# Nanobody design against a DjlA N-terminal domain-containing protein

The target is the co-chaperone DjlA N-terminal domain-containing protein from Candidatus Sumerlaeota.

Target sequence: MDNTTRKLVKLLQFTPDQIYHLFCLALCLTWADGAVSQKEGETLTRLGFGLGLSPEDIQALTENAESAIRETSLADVIAFSLASLKKSLTPEQMSGAKEILRFVAKSDREVPPNEKALLELIEELWKD

Starting nanobody, numbered sequentially: QVKLEESGGGSVQAGGSLRLSCAASGHISSIALMGWFRQVPGKEREGVARILTATGTTWYADSVRDRFTISQDNAKNTVYLQMNSLKLEDTAIYYCTLLQQSPDSPGEIVAVWGQGTQVTVSS

Predicted structure:
């Protein structure tokens, strides 16, 4: 787990619901271009542990998010999770959430085109 | 247990109008994403319009922009799809959908679908 991520999680005191939505958004970033790579899967797992999730929680949340995406759409799940977080996050928590999501997107050396567009949309929707 | 009850489908001549309604019952979260998908048999389903109930923010497919309007009555947990200037290609089964957090399982997202209502546009 990244030392910076660990410090942010401890400092920002995310609630369980905020943690779940943040993990869901991280998952959506990795799904933006289809299949999740092994490296992206490892990054998601490290993030889940850094957020305080058990292996069972990570698996359940991943399966649930994937099911919701298939039942509706990636865009719908992203919009729902962003709205939930925007309603509940403090400005400091929101800034930290953006940094965590940027970290997930940079797990490879290059940000794939769909992931980059998604990050820009997230930042635009969360402007204060 | 959330249930979606759809109404308002039917047949209309091209250029006409229809209004769909979808009433949600059961435990409805203060934040929900409601909307409509449509499906022509043999094709993939298509998102039509969506509304975020907490803020009233709406999104539309390009194919229906400026012709369809989604709106809500939060006191009744009901969303409406006003369909104007209907075209032959709008013929489909229209499904109401709801996305919310599960009341029983923190962090679990639940997607609910209505039974679907047929919209048929004739020339």
């Amino acid at each position: 787990m990244d030392n910076t991520t660990r410090k942010l999680v401890k400092l920002l005191q995310f609630t369980p619901d905020q943690i779940y939505h943040l993990f869901c958004l991280a998952l959506c970033l990795t799904w933006a271009d289809g299949a999740v790579s092994q490296k992206e899967g490892e990054t998601l797992t490290r993030l889940g542990f850094g957020l305080g999730l058990s292996p069972e929680d990570i698996q359940a949340l991943t399966e649930n998010a994937e099911s919701a995406i298939r039942e509706t759409s990636l865009a719908d799940v992203i919009a729902f999770s962003l709205a939930s977080l925007k309603k509940s996050l403090t400005p400091e928590q929101m800034s930290g959430a953006k940094e965590i999501l940027r970290f997930v997107a940079k797990s490879d050396r290059e940000v794939p085109p769909n992931e980059k567009a998604l990050l820009e949309l997230i930042e635009e929707l969360w402007k204060d | 247990q959330v249930k979606l009850e759809e109404s308002g489908g039917g047949s209309v001549q091209a250029g006409g109008s229809l209004r769909l309604s979808c009433a949600a019952s059961g435990h409805i979260s203060s934040i929900a994403l409601m909307g409509w998908f449509r499906q022509v048999p043999g094709k993939e389903r298509e998102g039509v319009a969506r509304i975020l109930t907490a803020t009233g923010t709406t999104w539309y497919a390009d194919s229906v922009r400026d012709r369809f309007t989604i709106s809500q009555d939060n006191a009744k947990n009901t969303v409406y799809l006003q369909m104007n200037s209907l075209k032959l290609e709008d013929t489909a089964i229209y499904y109401c959908t709801l996305l919310q957090q599960s009341p029983d399982s923190p962090g679990e997202i639940v997607a609910v679908w209505g039974q679907g209502t047929q919209v048929t546009v004739s020339s």

Every structure and outcome here is a computed prediction of the interface, with no lab measurement behind it.

## CDR3 beside target N64

The first change was E108R, where the binder's glutamate rested against target N64. Put simply, E108R was predicted to make this binder stick more tightly, and the variant became the current lead. R108 kept that contact, and binder S30 gained a hydrogen bond to target K87. Removing a negative charge may have suited this acidic target, but the local contacts did not explain the gain.

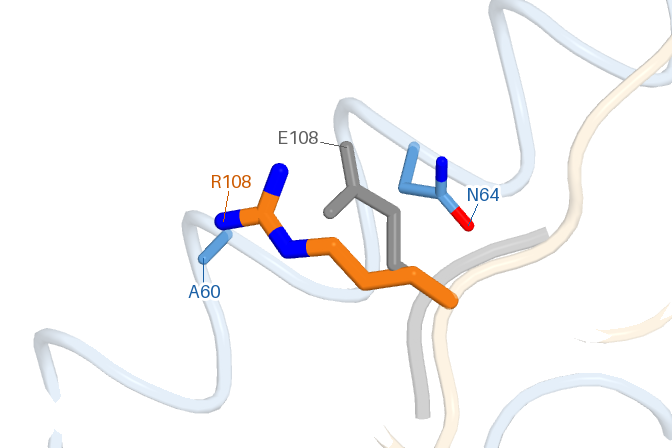
E108R beside target A60 and N64, with the old side chain gray, the new one orange and target residues blue. Here and below, any dashes link polar atoms that lie close in one sampled model; only those that persist from model to model count as bonds in the text.

## The surface around target D76 and F80

Next came R50Y+Q101L+G107W+I109S. Binder R50 had formed a salt bridge with target D76, Q101 had hydrogen-bonded to H21, and G107 had grazed D17, Y20, L61 and N64. I109 had touched target A68 and F80, with a backbone hydrogen bond to N64. Per the model, the combination probably lowered affinity sharply. No reliable complex emerged, and the blame could not be assigned to one change.

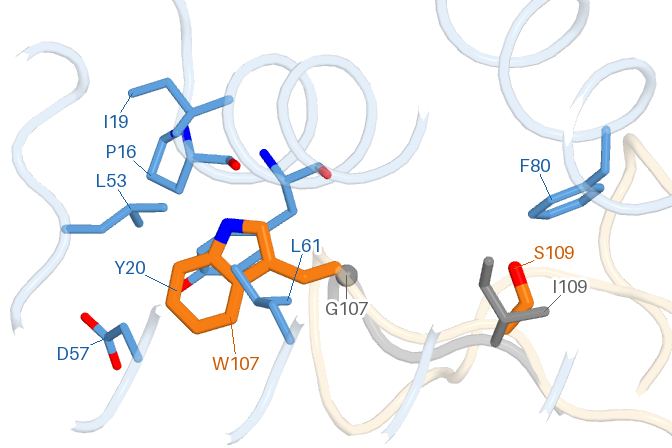
G107W and I109S near target Y20, L61 and F80, with the variant overlaid on the earlier design's pose.

L99Y replaced a CDR3 leucine that lay against target D76, V77 and F80. This variant's predicted engagement with the target faded badly. The model could not place it with confidence, perhaps because a large ring with a hydroxyl did not fit the leucine's space.

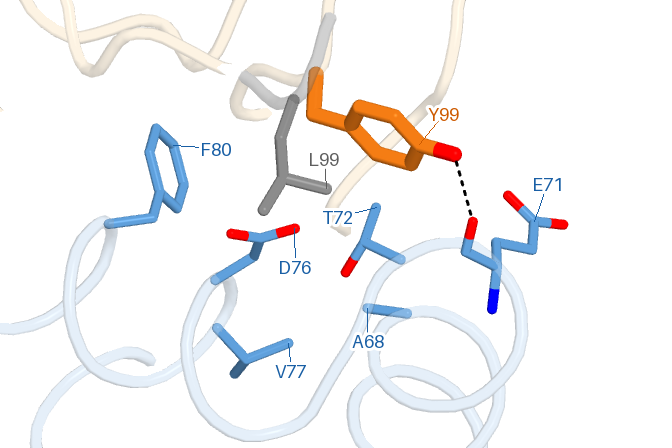
L99Y near target D76, V77 and F80.

L33K altered a CDR1 leucine touching target D76. Think of it as a major downgrade to predicted binding. No dependable binding arrangement was found. Lysine beside aspartate sounds attractive, but binder R50 already paired with D76, and a second positive charge may have been costly to bury.

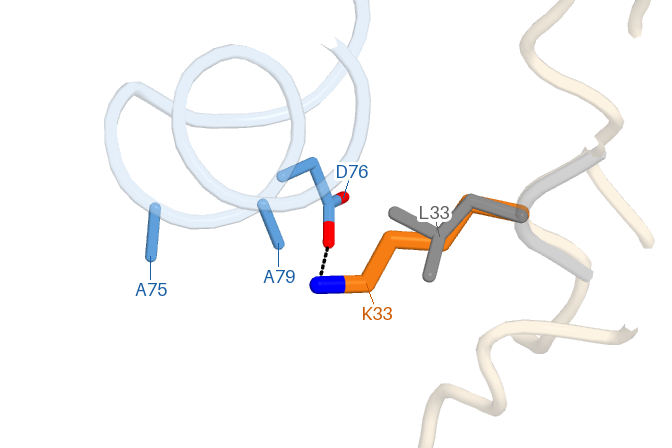
L33K near target A75, D76 and A79.

L99S put a small polar residue where the binder's leucine met target D76, V77 and F80. Put simply, the binder was expected to stick far less tightly. Its placement was again uncertain, plausibly because serine left a gap against the target's nonpolar side chains.

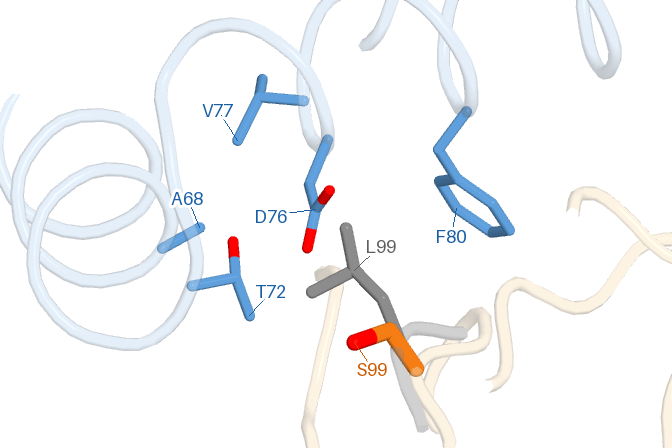
L99S near target D76, V77 and F80.

R50K swapped the CDR2 arginine that paired with target D76. Per the model, it probably left affinity about the same, and it was not carried forward. K50 preserved the salt bridge, suggesting that either positive side chain would serve. Elsewhere, binder S30 lost its bond to target K87, while R45 traded side contact with E71 for a hydrogen bond to the T72 backbone.

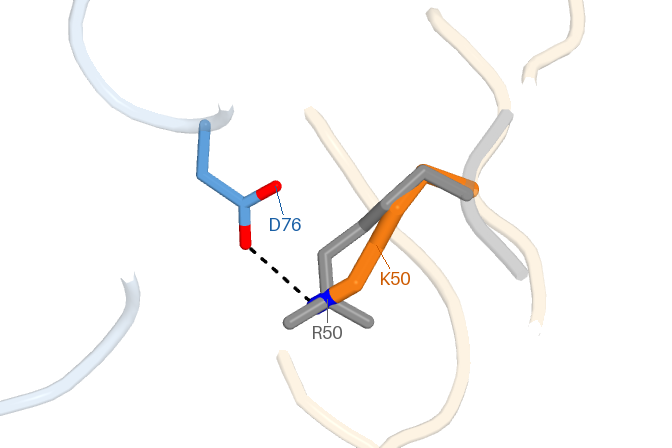
R50K beside target D76.

R50S removed both charge and reach from the binder's partner for target D76. The variant's computed engagement fell steeply, and no convincing complex remained. Set beside the lysine result, this pointed to the salt bridge as an anchor.

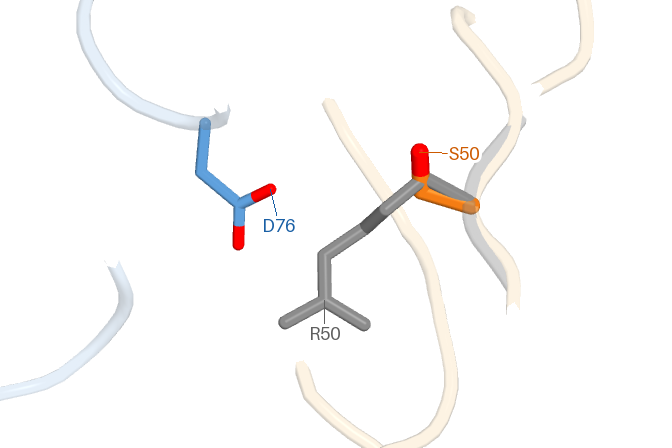
R50S beside target D76, with the variant superimposed on the earlier design's pose.

## The CDR loops from target P16 to K87

S30H+L99Q+Q100Y+I109Y changed four binder positions. S30 had hydrogen-bonded to target K87, L99 had met D76, V77 and F80, Q100 had brushed F80, and I109 had contacted N64, A68 and F80. Think of this set as a large predicted downgrade. The model settled on no trustworthy arrangement. Polar glutamine at 99 was a suspect, given the serine result, but was not tested alone.

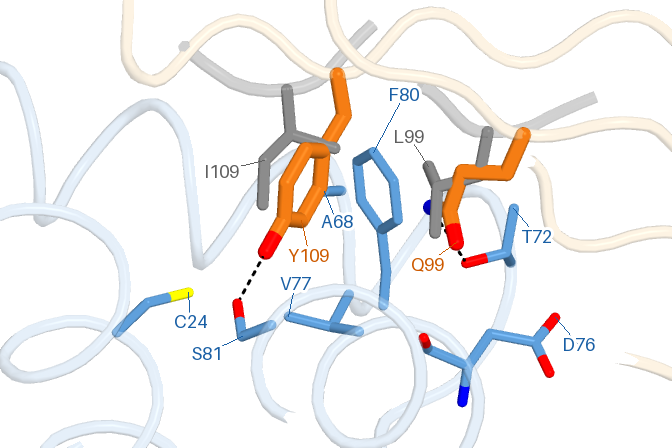
I109Y and L99Q near target A68, D76, V77 and F80.

R50K+G107W+R108S involved the binder's salt bridge to target D76, the glycine skimming D17, Y20, L61 and N64, and the arginine against N64. Put simply, the binder was predicted to stick about as before, so the current lead stayed. K50 and S108 kept their partners, W107 reached target P16, L53, D57 and L61, and binder I109 picked up Y20. The added contact brought no net gain, possibly because losing R108 offset it.

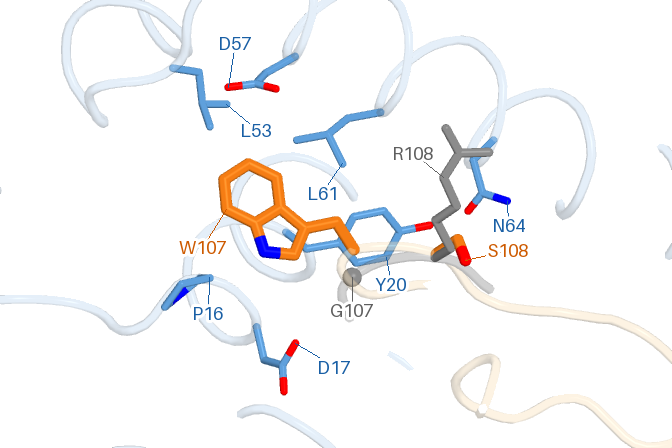
G107W and R108S near target P16, L53, D57, L61 and N64.

L99V shortened the binder leucine lying against target D76, V77 and F80. Per the model, affinity probably stayed much the same, and the change was not kept. V99 retained only F80. Since valine was tolerated where serine and tyrosine were not, the position seemed to need a modest aliphatic side chain.

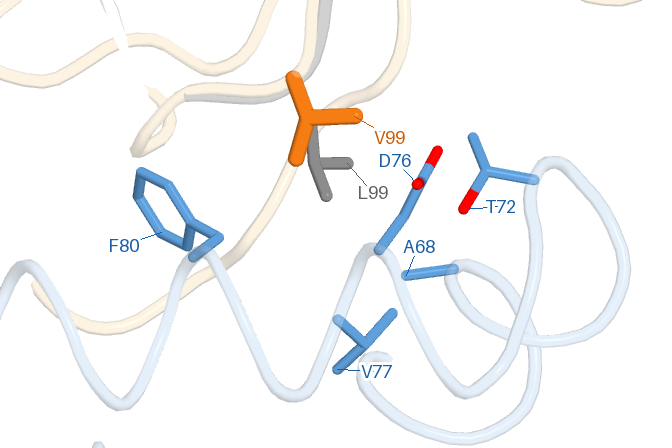
L99V near target D76, V77 and F80.

In S30R+I31L+L33V+L99Q, binder S30 had bonded to target K87, and I31 had touched F80, A83, S84 and K87. L33 and L99 had both met D76, with L99 also reaching V77 and F80. The variant's modelled engagement weakened greatly, leaving no credible complex. Glutamine at 99 was again a candidate cause, as was repulsion between binder R30 and target K87.

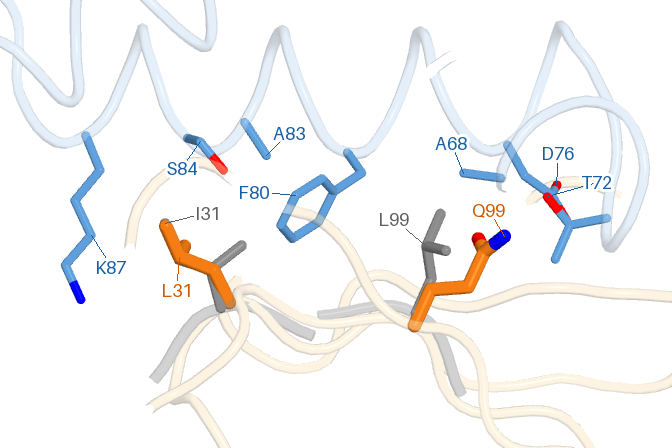
I31L and L99Q near target D76, F80, A83 and K87, with the variant placed on the earlier design's pose.

I31L+R50K+G107W+R108S revisited the earlier triple change at target D76, N64 and the Y20 patch, and also altered the binder isoleucine against F80, A83, S84 and K87. Think of it as a predicted upgrade, with all four changes entering the current lead. L31 kept those contacts except K87, while K50 and S108 held theirs. W107 lay against target P16, Y20, L53, D57 and L61 and hydrogen-bonded to the P16 backbone. Only I31L separated this variant from the neutral triple, so it helped in this background, perhaps by letting the binder seat better.

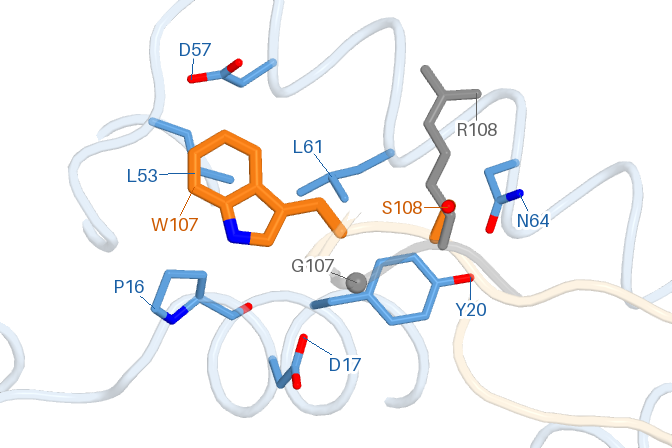
G107W and R108S near target P16, Y20, L53, D57 and L61.

I109T changed the CDR3 isoleucine that touched target Y20, A68 and F80 and made a backbone hydrogen bond to N64. Put simply, the binder was predicted to stick much less tightly. It shifted to a different pose, where T109 had no consistent partner. The smaller, more polar threonine probably could not hold this hydrophobic site.

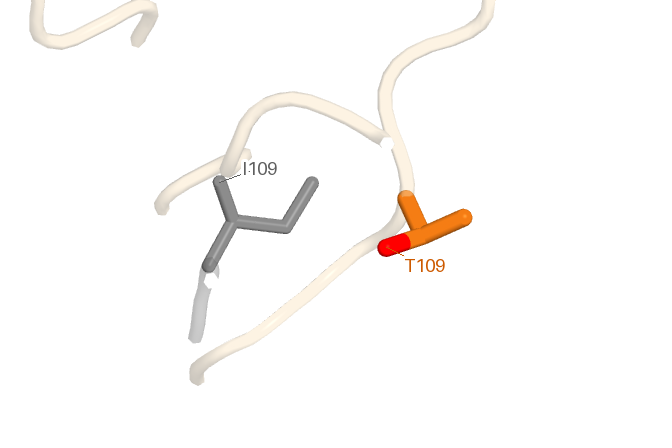
I109T with the old binder overlaid on the new pose, where no target residue is close enough to draw.

In L52I+A54D+Q101N, binder L52 had touched target A83, A54 had lacked a stable contact, and Q101 had met D17 and hydrogen-bonded to H21. Per the model, the set probably boosted affinity, and it became the current lead. I52 stayed on target A83, D54 formed a salt bridge with K87, and N101 kept H21 while trading D17 for F80. The backbone bond to target N64 passed from binder I109 to W107. The new charge pair was an appealing explanation, though no variant isolated it.

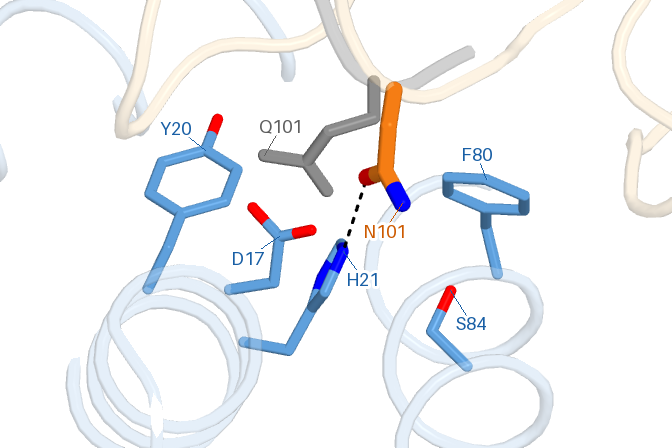
Q101N near target D17, H21 and F80.

L31N+D54G+W107F+I109F altered binder L31 on target F80, A83 and S84, D54 paired with K87, W107 on the patch around Y20 and L61, and I109 on Y20, A68 and F80. The variant's predicted engagement dropped markedly. N31 only grazed the target, G54 lost the salt bridge, and F107 no longer reached L53 or D57. F109 gained contacts, including target H21, C24 and V77, but these apparently could not compensate, and its own effect remained unknown.

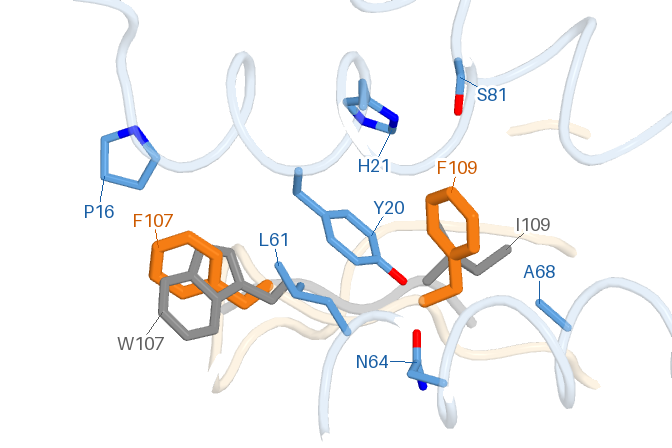
I109F and W107F near target P16, Y20, H21, L61 and A68.

## The interface as a whole

The best design carried I31L+R50K+L52I+A54D+Q101N+G107W+E108S relative to the start. It was predicted to bind far better, with a confidently modelled interface.

Final sequence: QVKLEESGGGSVQAGGSLRLSCAASGHISSLALMGWFRQVPGKEREGVAKIITDTGTTWYADSVRDRFTISQDNAKNTVYLQMNSLKLEDTAIYYCTLLQNSPDSPWSIVAVWGQGTQVTVSS

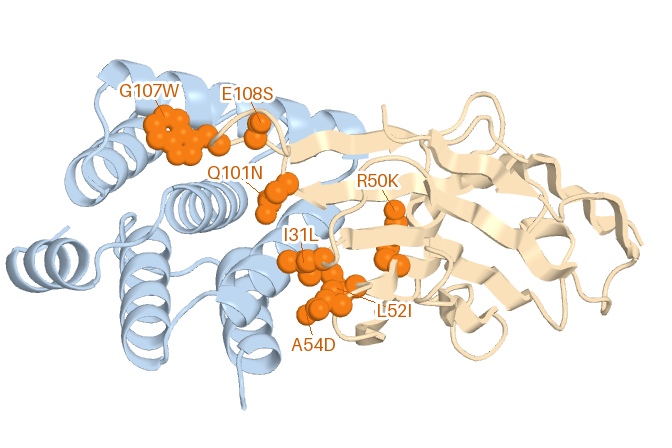
The final complex, with the target pale blue, the binder pale orange and side chains that differ from the start shown as orange spheres.

The predictions favored nonpolar side chains around target F80: leucine at binder positions 31 and 33, leucine or valine at 99, and isoleucine at 109. They also favored arginine or lysine at binder position 50, paired with target D76.

Toward the edges, the best design placed binder D54 against target K87, N101 against H21, and W107 across P16, Y20, L53 and L61, although these arrived only in combinations. Framework residues R45 and W113 bonded to the target backbone within R70 to T72 and were never varied.

The clearest things to avoid, by these predictions, were serine at binder position 50, lysine at 33, serine or tyrosine at 99, and threonine at 109. Extra contacts alone did not guarantee better predicted binding.